Nanobody edits against a Uma2 family endonuclease

A phenylalanine on a helix, just ahead of a loop rich in charged residues, marked the binding site on the target, a Uma2 family endonuclease from Emticicia. The structures and binding effects below were predicted rather than measured, and may be mistaken.

Target sequence, possibly one domain of the protein: MVLETTKKTAKNKIPEEFIYEVMDGEPVYYKGYKEAVKKQLNAEEIMGSSSLQSELVNFILEIIHIFYDKKKYRIHTNESGLKLGYKDTLAGDILVYDKQVLTPDKITTKYSDVPPKYIIEVDTNADLSETSFMEYLTRKTGKLFEFGVEKVFWVVTATQQVIVTSPNEDWLIKDWNKDVELFDGININIGKYLEEEGIKL

Starting nanobody: QVQLQESGGGLVQAGGSLRLSCAASGSISSNAITTWYRQAPGKQREWVATMSSSGFKLYASSVEGRFTLSRDNAKNTVYLQMNSLKPEDTAVYYCNLLNRGKNYWGQGTQVTVSS

Backbone model:
């Protein structure tokens, strides 16, 4: 008891609306929350994806929807929430479920408590002021694998890379100008897409 | 049970053409999805092309513009027309059929492109 660290309490309470995720019982806040609290802004004023994040999520979703086996998979998006356990609530950009795991009776008004088969993340909305991206990515990916996720894809716009992660294999870092297979012959090539659309970074 | 038979491989000189066939027998859903992969000696299997159940086509960047997917629904056969072949296209080509939630694989067909 005496050696337990006191849970950090900010001088001003951080409104719960700024909570993006919960890991190990601790809140992970939205990027930009510190400045927003100082300026007395609402979370709605700093929430949302960049236009590039939104473009890439939509591109990836379109490719998946055209090619995926609709009888085998269920696709969730829109910062879909996952309840991994008592202390862990995470969000994902594109979640690919096996329909035999995410059955109709498990689709409720609450976060999903069953693992997606695959997850595709485009950047993160998490505040990283006190951690590195690689520490955050490694921690979140590890929790997702413990939950039962089979692959997590990280699209990193700053480095123009896709990180392909699997629990029993070396992680792969690919230039996003390469073809990257998500699943079942469904491949994306982000660099090709951006070039075809005339989107220059 | 579904069985796949690839055919059409062979030896061809650079710049030549081949047409691969992936013929499926058994109970084939109208929602089936066909994917071609290839594997060169000492390399990992590489995705080549995918045809959706509705006939949309997706090609690897290394083959786009040179390879064309088509199908004959009456014969349950998907074709890969390979034009302007290059030595780097040399590989064993595999057909995968995703049918009723299950993946089926052929035995592969060898394509060798000489320079």
């Amino acid at each position: 008891m005496v050696l337990e660290t006191t849970k950090k309490t900010a001088k001003n309470k951080i409104p719960e609306e700024f909570i993006y995720e919960v890991m190990d019982g601790e809140p992970v806040y939205y990027k930009g929350y510190k400045e927003a609290v100082k300026k007395q802004l609402n979370a709605e004023e700093i929430m949302g994806s960049s236009s590039l994040q939104s473009e890439l999520v939509n591109f990836i979703l379109e490719i998946i929807h055209i090619f995926y086996d609709k009888k085998k998979y269920r696709i969730h998006t829109n910062e879909s929430g996952l309840k991994l356990g008592y202390k862990d609530t995470l969000a994902g950009d594109i979640l690919v479920y096996d329909k035999q795991v995410l059955t109709p009776d498990k689709i409720t008004t609450k976060y999903s408590d069953v693992p997606p088969k695959y997850i595709i993340e485009v950047d993160t909305n998490a505040d990283l002021s006190e951690t590195s991206f690689m520490e955050y990515l490694t921690r979140k990916t590890g929790k997702l694998f413990e939950f039962g996720v089979e692959k997590v894809f990280w699209v990193v716009t700053a480095t123009q890379q896709v990180i392909v992660t699997s629990p029993n294999e070396d992680w792969l870092i690919k230039d996003w100008n390469k073809d990257v297979e998500l699943f079942d012959g469904i491949n994306i090539n982000i660099g090709k897409y951006l070039e075809e659309e005339g989107i220059k970074l | 049970q579904v069985q796949l038979q690839e055919s059409g491989g062979g030896l061809v000189q650079a710049g030549g053409s081949l047409r691969l066939s992936c013929a499926a027998s058994g109970s084939i859903s109208s929602n089936a999805i066909t994917t071609w992969y290839r594997q060169a000696p000492g390399k990992q299997r590489e995705w080549v092309a995918t045809m959706s159940s509705s006939g949309f086509k997706l090609y690897a960047s290394s083959v786009e513009g040179r390879f064309t997917l088509s199908r004959d629904n009456a014969k349950n056969t998907v074709y890969l027309q390979m034009n302007s072949l290059k030595p780097e296209d040399t590989a064993v080509y595999y057909c995968n059929l995703l049918n009723r939630g299950k993946n089926y694989w052929g035995q592969g067909t060898q394509v060798t492109v000489s320079s």

Numbering runs sequentially along each chain, without an antibody scheme. That phenylalanine, target F67, lay against the binder's CDR2. Binder framework residues Y37 and W47, with T50 in CDR2, hydrogen-bonded to the backbone of target G185. All edits were made in the binder.

Mutant 1. A32G, in CDR1, raised computed binding and became the running best. Neither residue held a steady target contact, but the backbone of binder G101 gained a hydrogen bond to target D69, while binder R100 came near the like-charged target K71. Glycine may have let the loops settle differently.

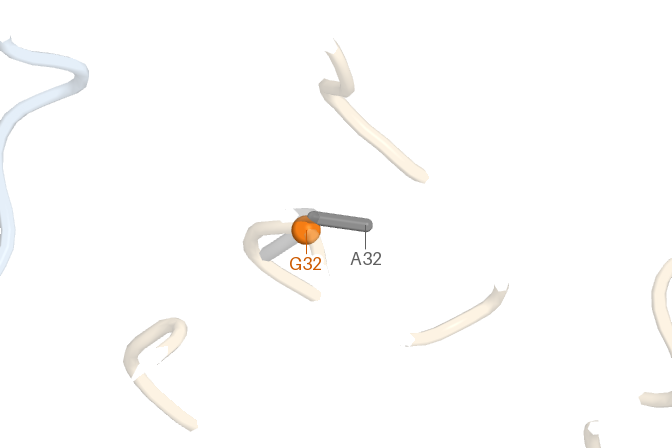
A32G, with no target residue near enough to draw; close-ups show old side chains in gray, new ones in orange and target residues in blue. Dashes in these pictures mark polar contacts in a single prediction; the discussion ignores those that don't recur across predictions.

Mutant 2. With I33L in CDR1, computed binding fell steeply. Isoleucine had rested against target Y68 and D69, whereas the leucine version had no reliable docking arrangement. The two are isomers, so shape probably mattered more than hydrophobicity.

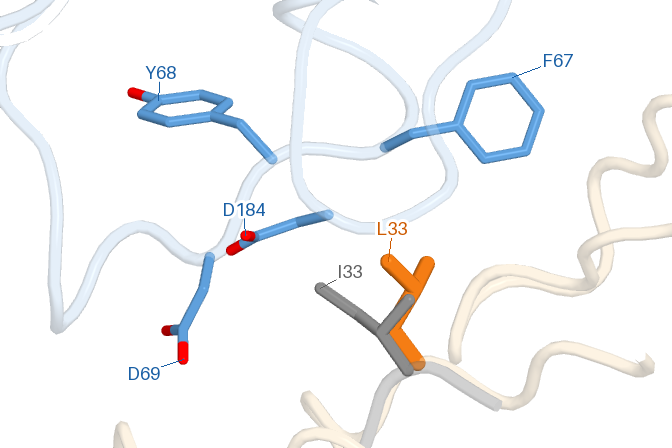
I33L with target F67, Y68, D69 and D184.

Mutant 3. F56E/N103L sent computed binding far down, and the complex could not be modelled reliably. F56 in CDR2 had covered target I66 and F67, and N103 in CDR3 had grazed target K72. Charge on a nonpolar patch or the lost amide could have contributed, but the edits were not separated.

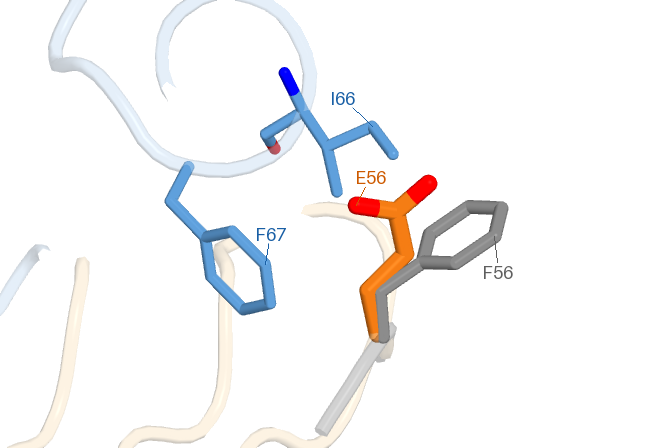
F56E, overlaid on the earlier pose, with target I66 and F67.

Mutant 4. I33L/S54A/L58Y/R100G lowered computed binding sharply and left the binder's placement uncertain. Among the replaced residues, L58 in CDR2 had leaned on target F67 and N187, while S54 had no lasting partner. I33L had done comparable damage alone, so little could be read into the other edits.

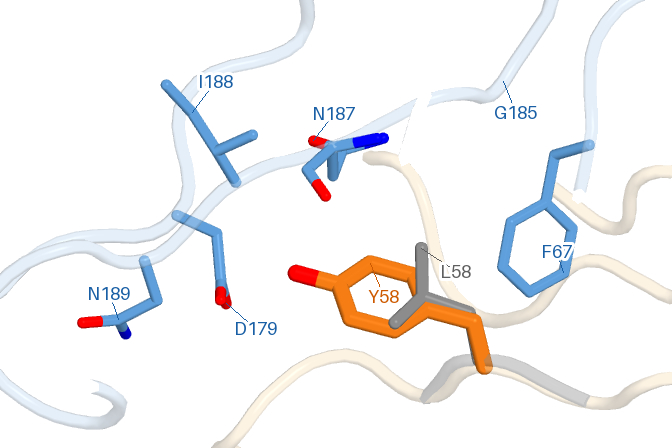
L58Y, overlaid on the earlier pose, with target F67, D179, G185, N187, I188 and N189.

Mutant 5. T50Q brought a large drop in computed binding. Threonine had nestled against target G185 and hydrogen-bonded to its backbone; glutamine gave no dependable complex. A target glycine lets a partner approach closely, and the longer side chain probably did not fit.

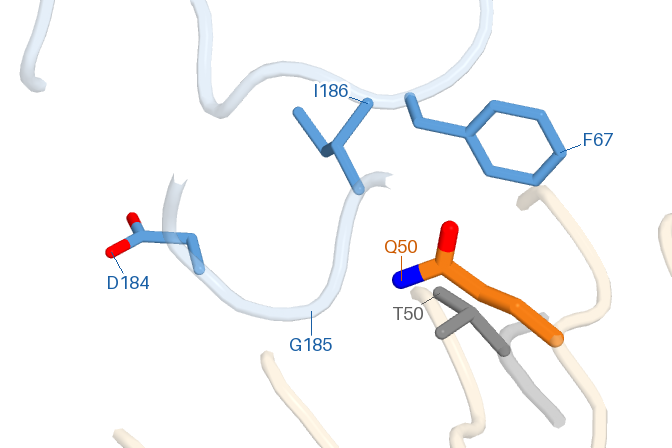
T50Q with target F67, D184, G185 and I186.

Mutant 6. F56Y left computed binding about level and was not kept. Tyrosine covered target I66 and F67 as phenylalanine had, and its hydroxyl found no evident partner.

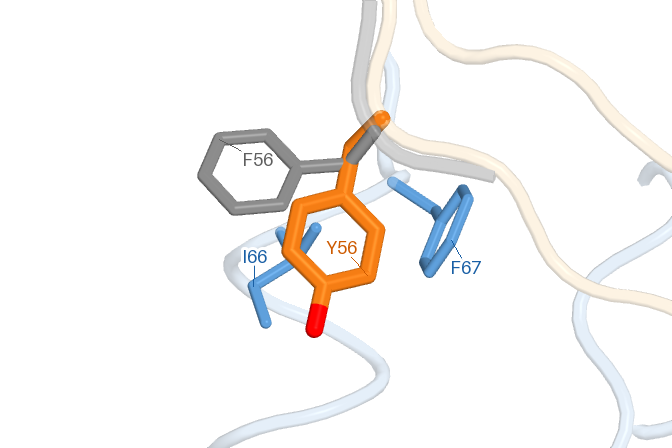
F56Y with target I66 and F67.

Mutant 7. Computed binding went up with L58M/R100G, the new running best. Methionine kept leucine's contacts with target F67 and N187, while glycine in CDR3 removed the positive charge beside target K71. Relieved repulsion was a plausible cause, as was a better fit by the flexible methionine.

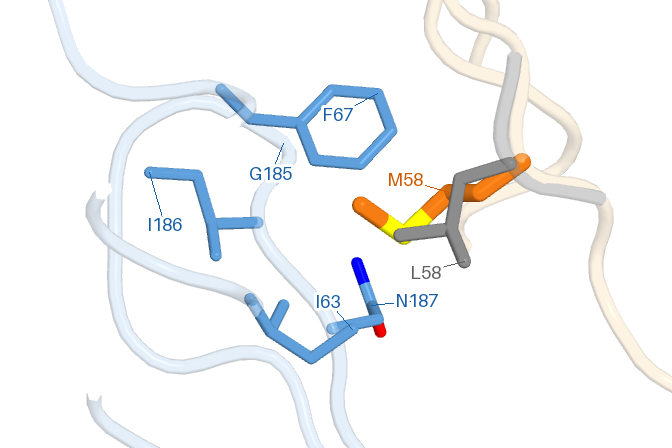
L58M with target I63, F67, G185, I186 and N187.

Mutant 8. I33K/K57F/L98Y/G101D made little difference to computed binding and was set aside. Binder K33 traded isoleucine's contact with target D69 for hydrogen bonds to the backbones of target F67 and D184. Binder Y98 hydrogen-bonded to target K72 but lost leucine's contact with D184, and binder F57 and D101 added nothing firm. Meanwhile binder T35, W47 and T50 loosened their hold on target G185, perhaps cancelling the gains.

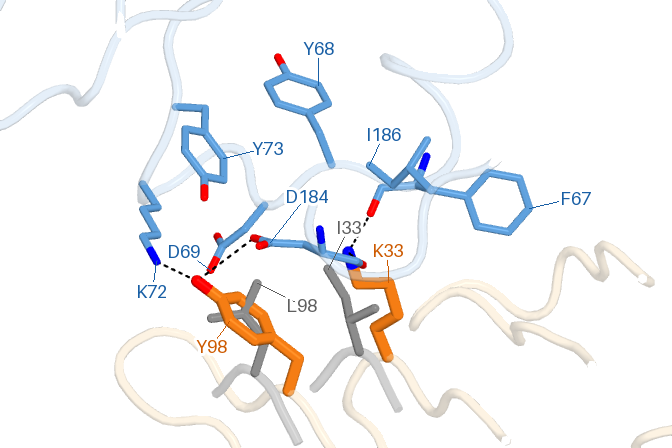
L98Y and I33K with target F67, Y68, D69, K72, Y73, D184 and I186.

Mutant 9. S30Y/I33W/T50N/L98K drove computed binding far down, with no trustworthy docking. Binder S30 had skimmed target K71, I33 had met D69, T50 had held G185, and L98 had touched D69, K72 and D184. Crowding by tryptophan or disruption at position 50 seemed possible, though neither was isolated.

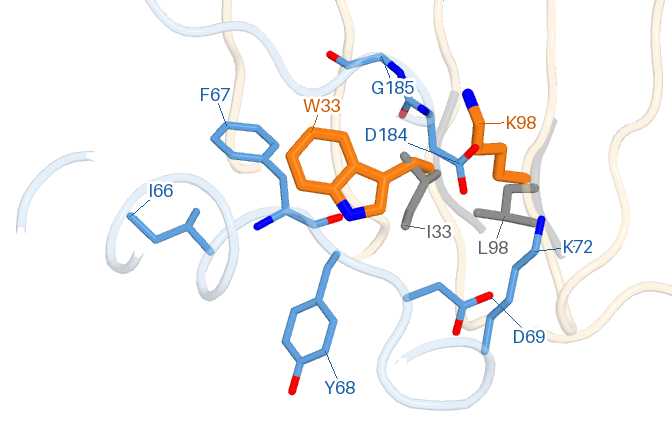
I33W and L98K, overlaid on the earlier pose, with target I66, F67, Y68, D69, K72, D184 and G185.

Mutant 10. For T50S/F56M/M58E/G101Y, computed binding dropped heavily and the pose became uncertain. The edits removed threonine's methyl near target G185, changed two residues bordering target F67 and added bulk near target D69 and K72. The cost could not be assigned to any one of them.

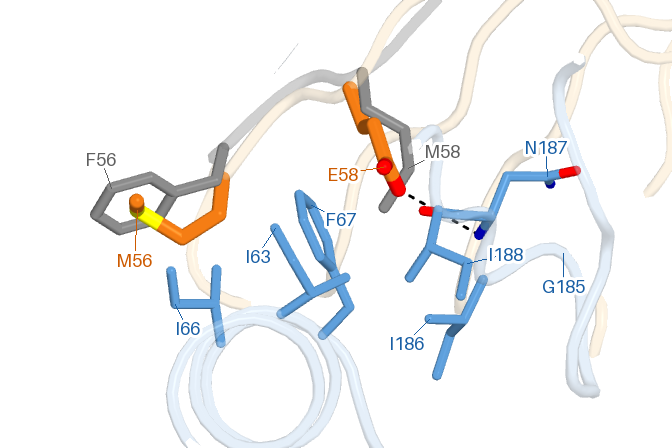
M58E and F56M with target I63, I66, F67, G185, I186, N187 and I188.

Mutant 11. M58K/N103E also took computed binding far down, leaving no convincing complex. Binder M58 had lain on target F67 and N187, and N103 had brushed K72. As in mutant 10, charge beside the phenylalanine was a suspect, but the edit at 103 could also have been responsible.

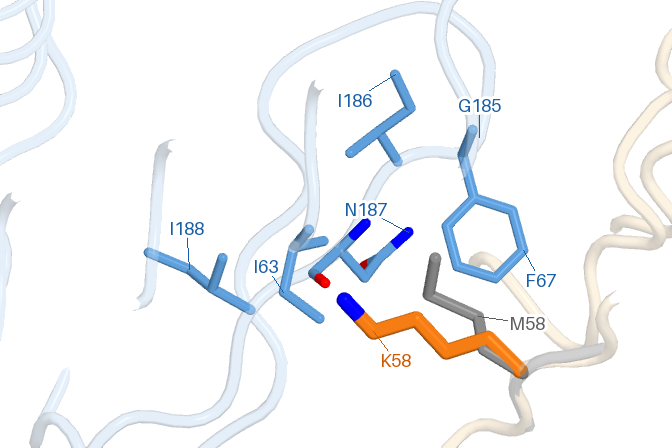
M58K, overlaid on the earlier pose, with target I63, F67, G185, I186, N187 and I188.

Mutant 12. I33P lifted computed binding and became the running best. Proline gave up isoleucine's contact with target D69 and only grazed F67 and D184, but binder M58 now reached target I186. The compact, rigid ring may have shaped CDR1 so that the neighbouring surface seated better.

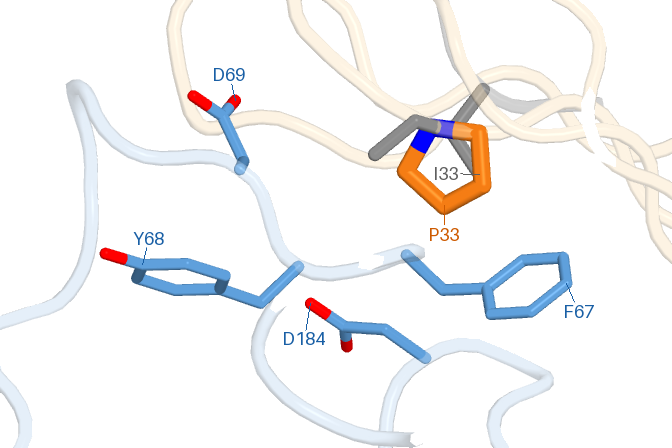
I33P with target F67, Y68, D69 and D184.

Mutant 13. Computed binding held roughly steady with N31T/S54K, which was not carried forward. Binder T31 retained asparagine's contact with target K71 and added a hydrogen bond to D69, while position 54 still lacked a stable partner. The extra bond brought no net gain in this pairing.

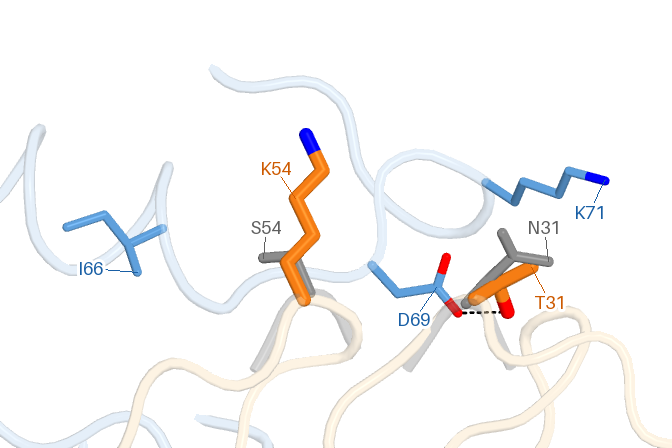
N31T and S54K with target I66, D69 and K71.

Mutant 14. S30R/N103R cut computed binding sharply, and no pose could be trusted. Binder S30 had made no lasting contact, and N103 had only brushed target K72. Two arginines near the target's K71 and K72 may have been repelled, although the uncharged N103L had also appeared in a steep loss.

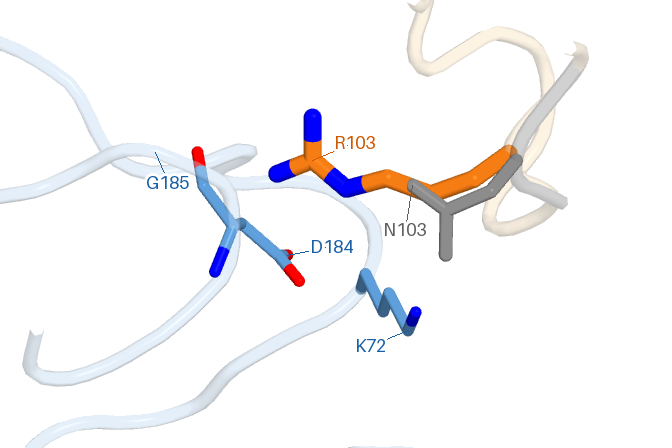
N103R, overlaid on the earlier pose, with target K72, D184 and G185.

Mutant 15. G32A, reversing the first edit, lowered computed binding greatly. Glycine's light touch on target D69 disappeared, as did binder L98's contact with target K72. These small changes hardly explained so large a fall; together with mutant 1, the result suggested that glycine acted through loop conformation.

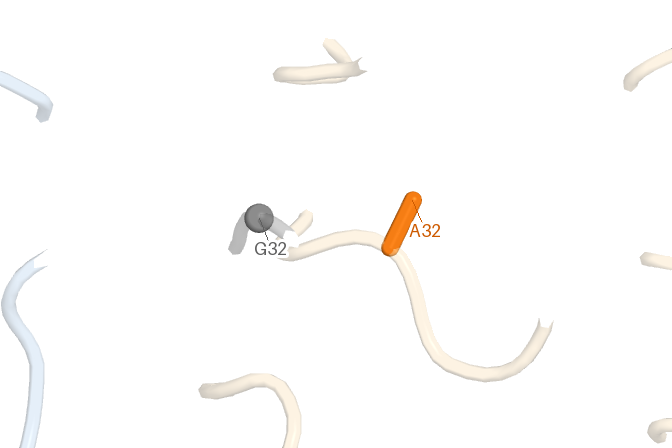
G32A, with the earlier binder overlaid on the new pose and no target residue near enough to draw.

Mutant 16. N31T/F56D/L98A/K102V raised computed binding and became the running best. Binder T31 again hydrogen-bonded to target D69, as did the backbone of binder G101. Binder A98 merely grazed D69, giving up leucine's wider contacts, and position 102 stayed free of steady contact. Binder D56 still lay against target I66 and F67, so neither an aromatic ring nor neutrality was essential there. A smaller residue at 98 may have let CDR3 approach D69, but no edit could be credited alone.

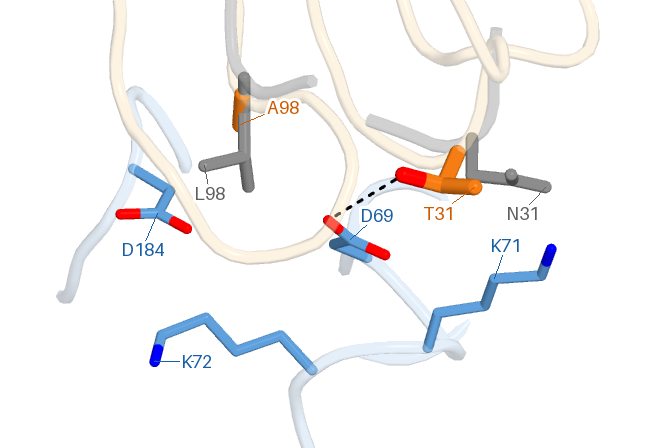
N31T and L98A with target D69, K71, K72 and D184.

Mutant 17. G32L/T50Q/D56M/G100S pushed computed binding far down, with no reliable complex. Both binder glycines had brushed target D69, T50 had touched F67 and G185, and D56 had met I66 and F67. T50Q and a side chain at 32 had each been costly alone, making them the likeliest causes.

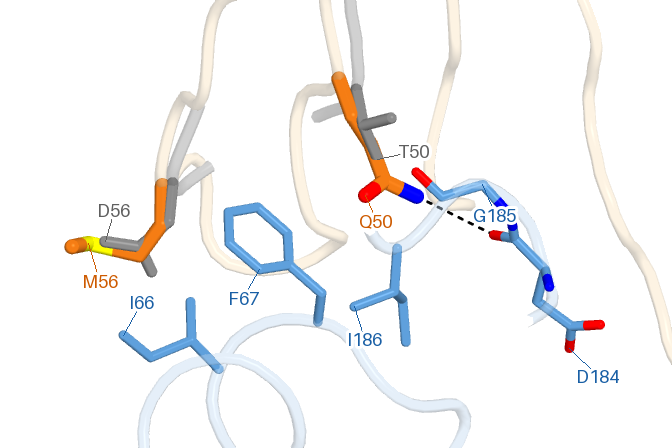
T50Q and D56M with target I66, F67, D184, G185 and I186.

Mutant 18. S54L left computed binding essentially unchanged and was not retained. Serine had skimmed target I66, and leucine made no steady contact, consistent with a position at the rim of the interface.

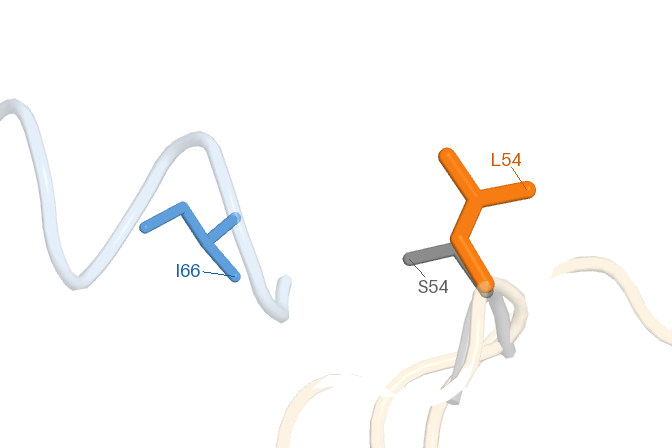
S54L with target I66.

Mutant 16 was the best overall, carrying N31T/A32G/I33P/F56D/L58M/L98A/R100G/K102V. Its computed binding was far above that of the start, and its interface was predicted with confidence.

Final nanobody: QVQLQESGGGLVQAGGSLRLSCAASGSISSTGPTTWYRQAPGKQREWVATMSSSGDKMYASSVEGRFTLSRDNAKNTVYLQMNSLKPEDTAVYYCNLANGGVNYWGQGTQVTVSS

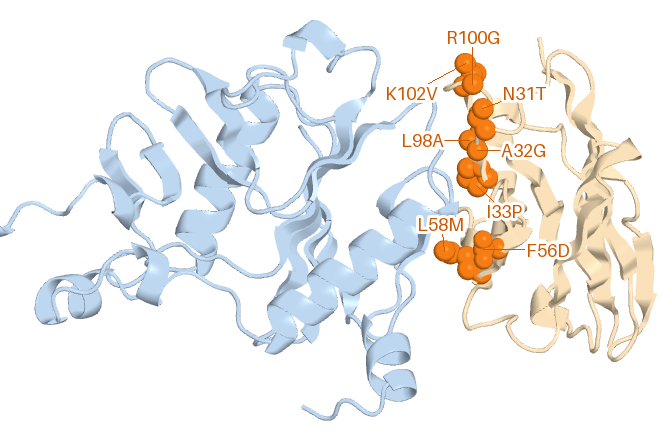
The final complex, with the target in pale blue, the binder in pale orange and side chains that differ from the start as orange spheres.

The predictions favored a binder that surrounded target F67, here with P33, T50, S52, D56 and M58, and hydrogen-bonded to the target G185 backbone through Y37, W47 and T50. Short, polar threonine suited position 50, uncharged leucine or methionine suited 58, and 56 accepted an aromatic ring or, alongside other edits, aspartate. The framework supplied further polar anchors that were never varied: binder Y37 to target E181, S61 to D179 and N189, and E64 in a salt bridge with K192.

Near target D69, the predictions favored glycine at binder 32 and proline at 33, with hydrogen bonds offered by T31 and the G101 backbone. Binder N103, which ended up hydrogen-bonded to target D184, looked worth keeping, while 54 was permissive. The clearest things to avoid were alanine at 32, leucine at 33 and glutamine at 50. Charge at 58, replacement of N103 and arginine near target K71 and K72 were also disfavored, though only on the evidence of combined edits.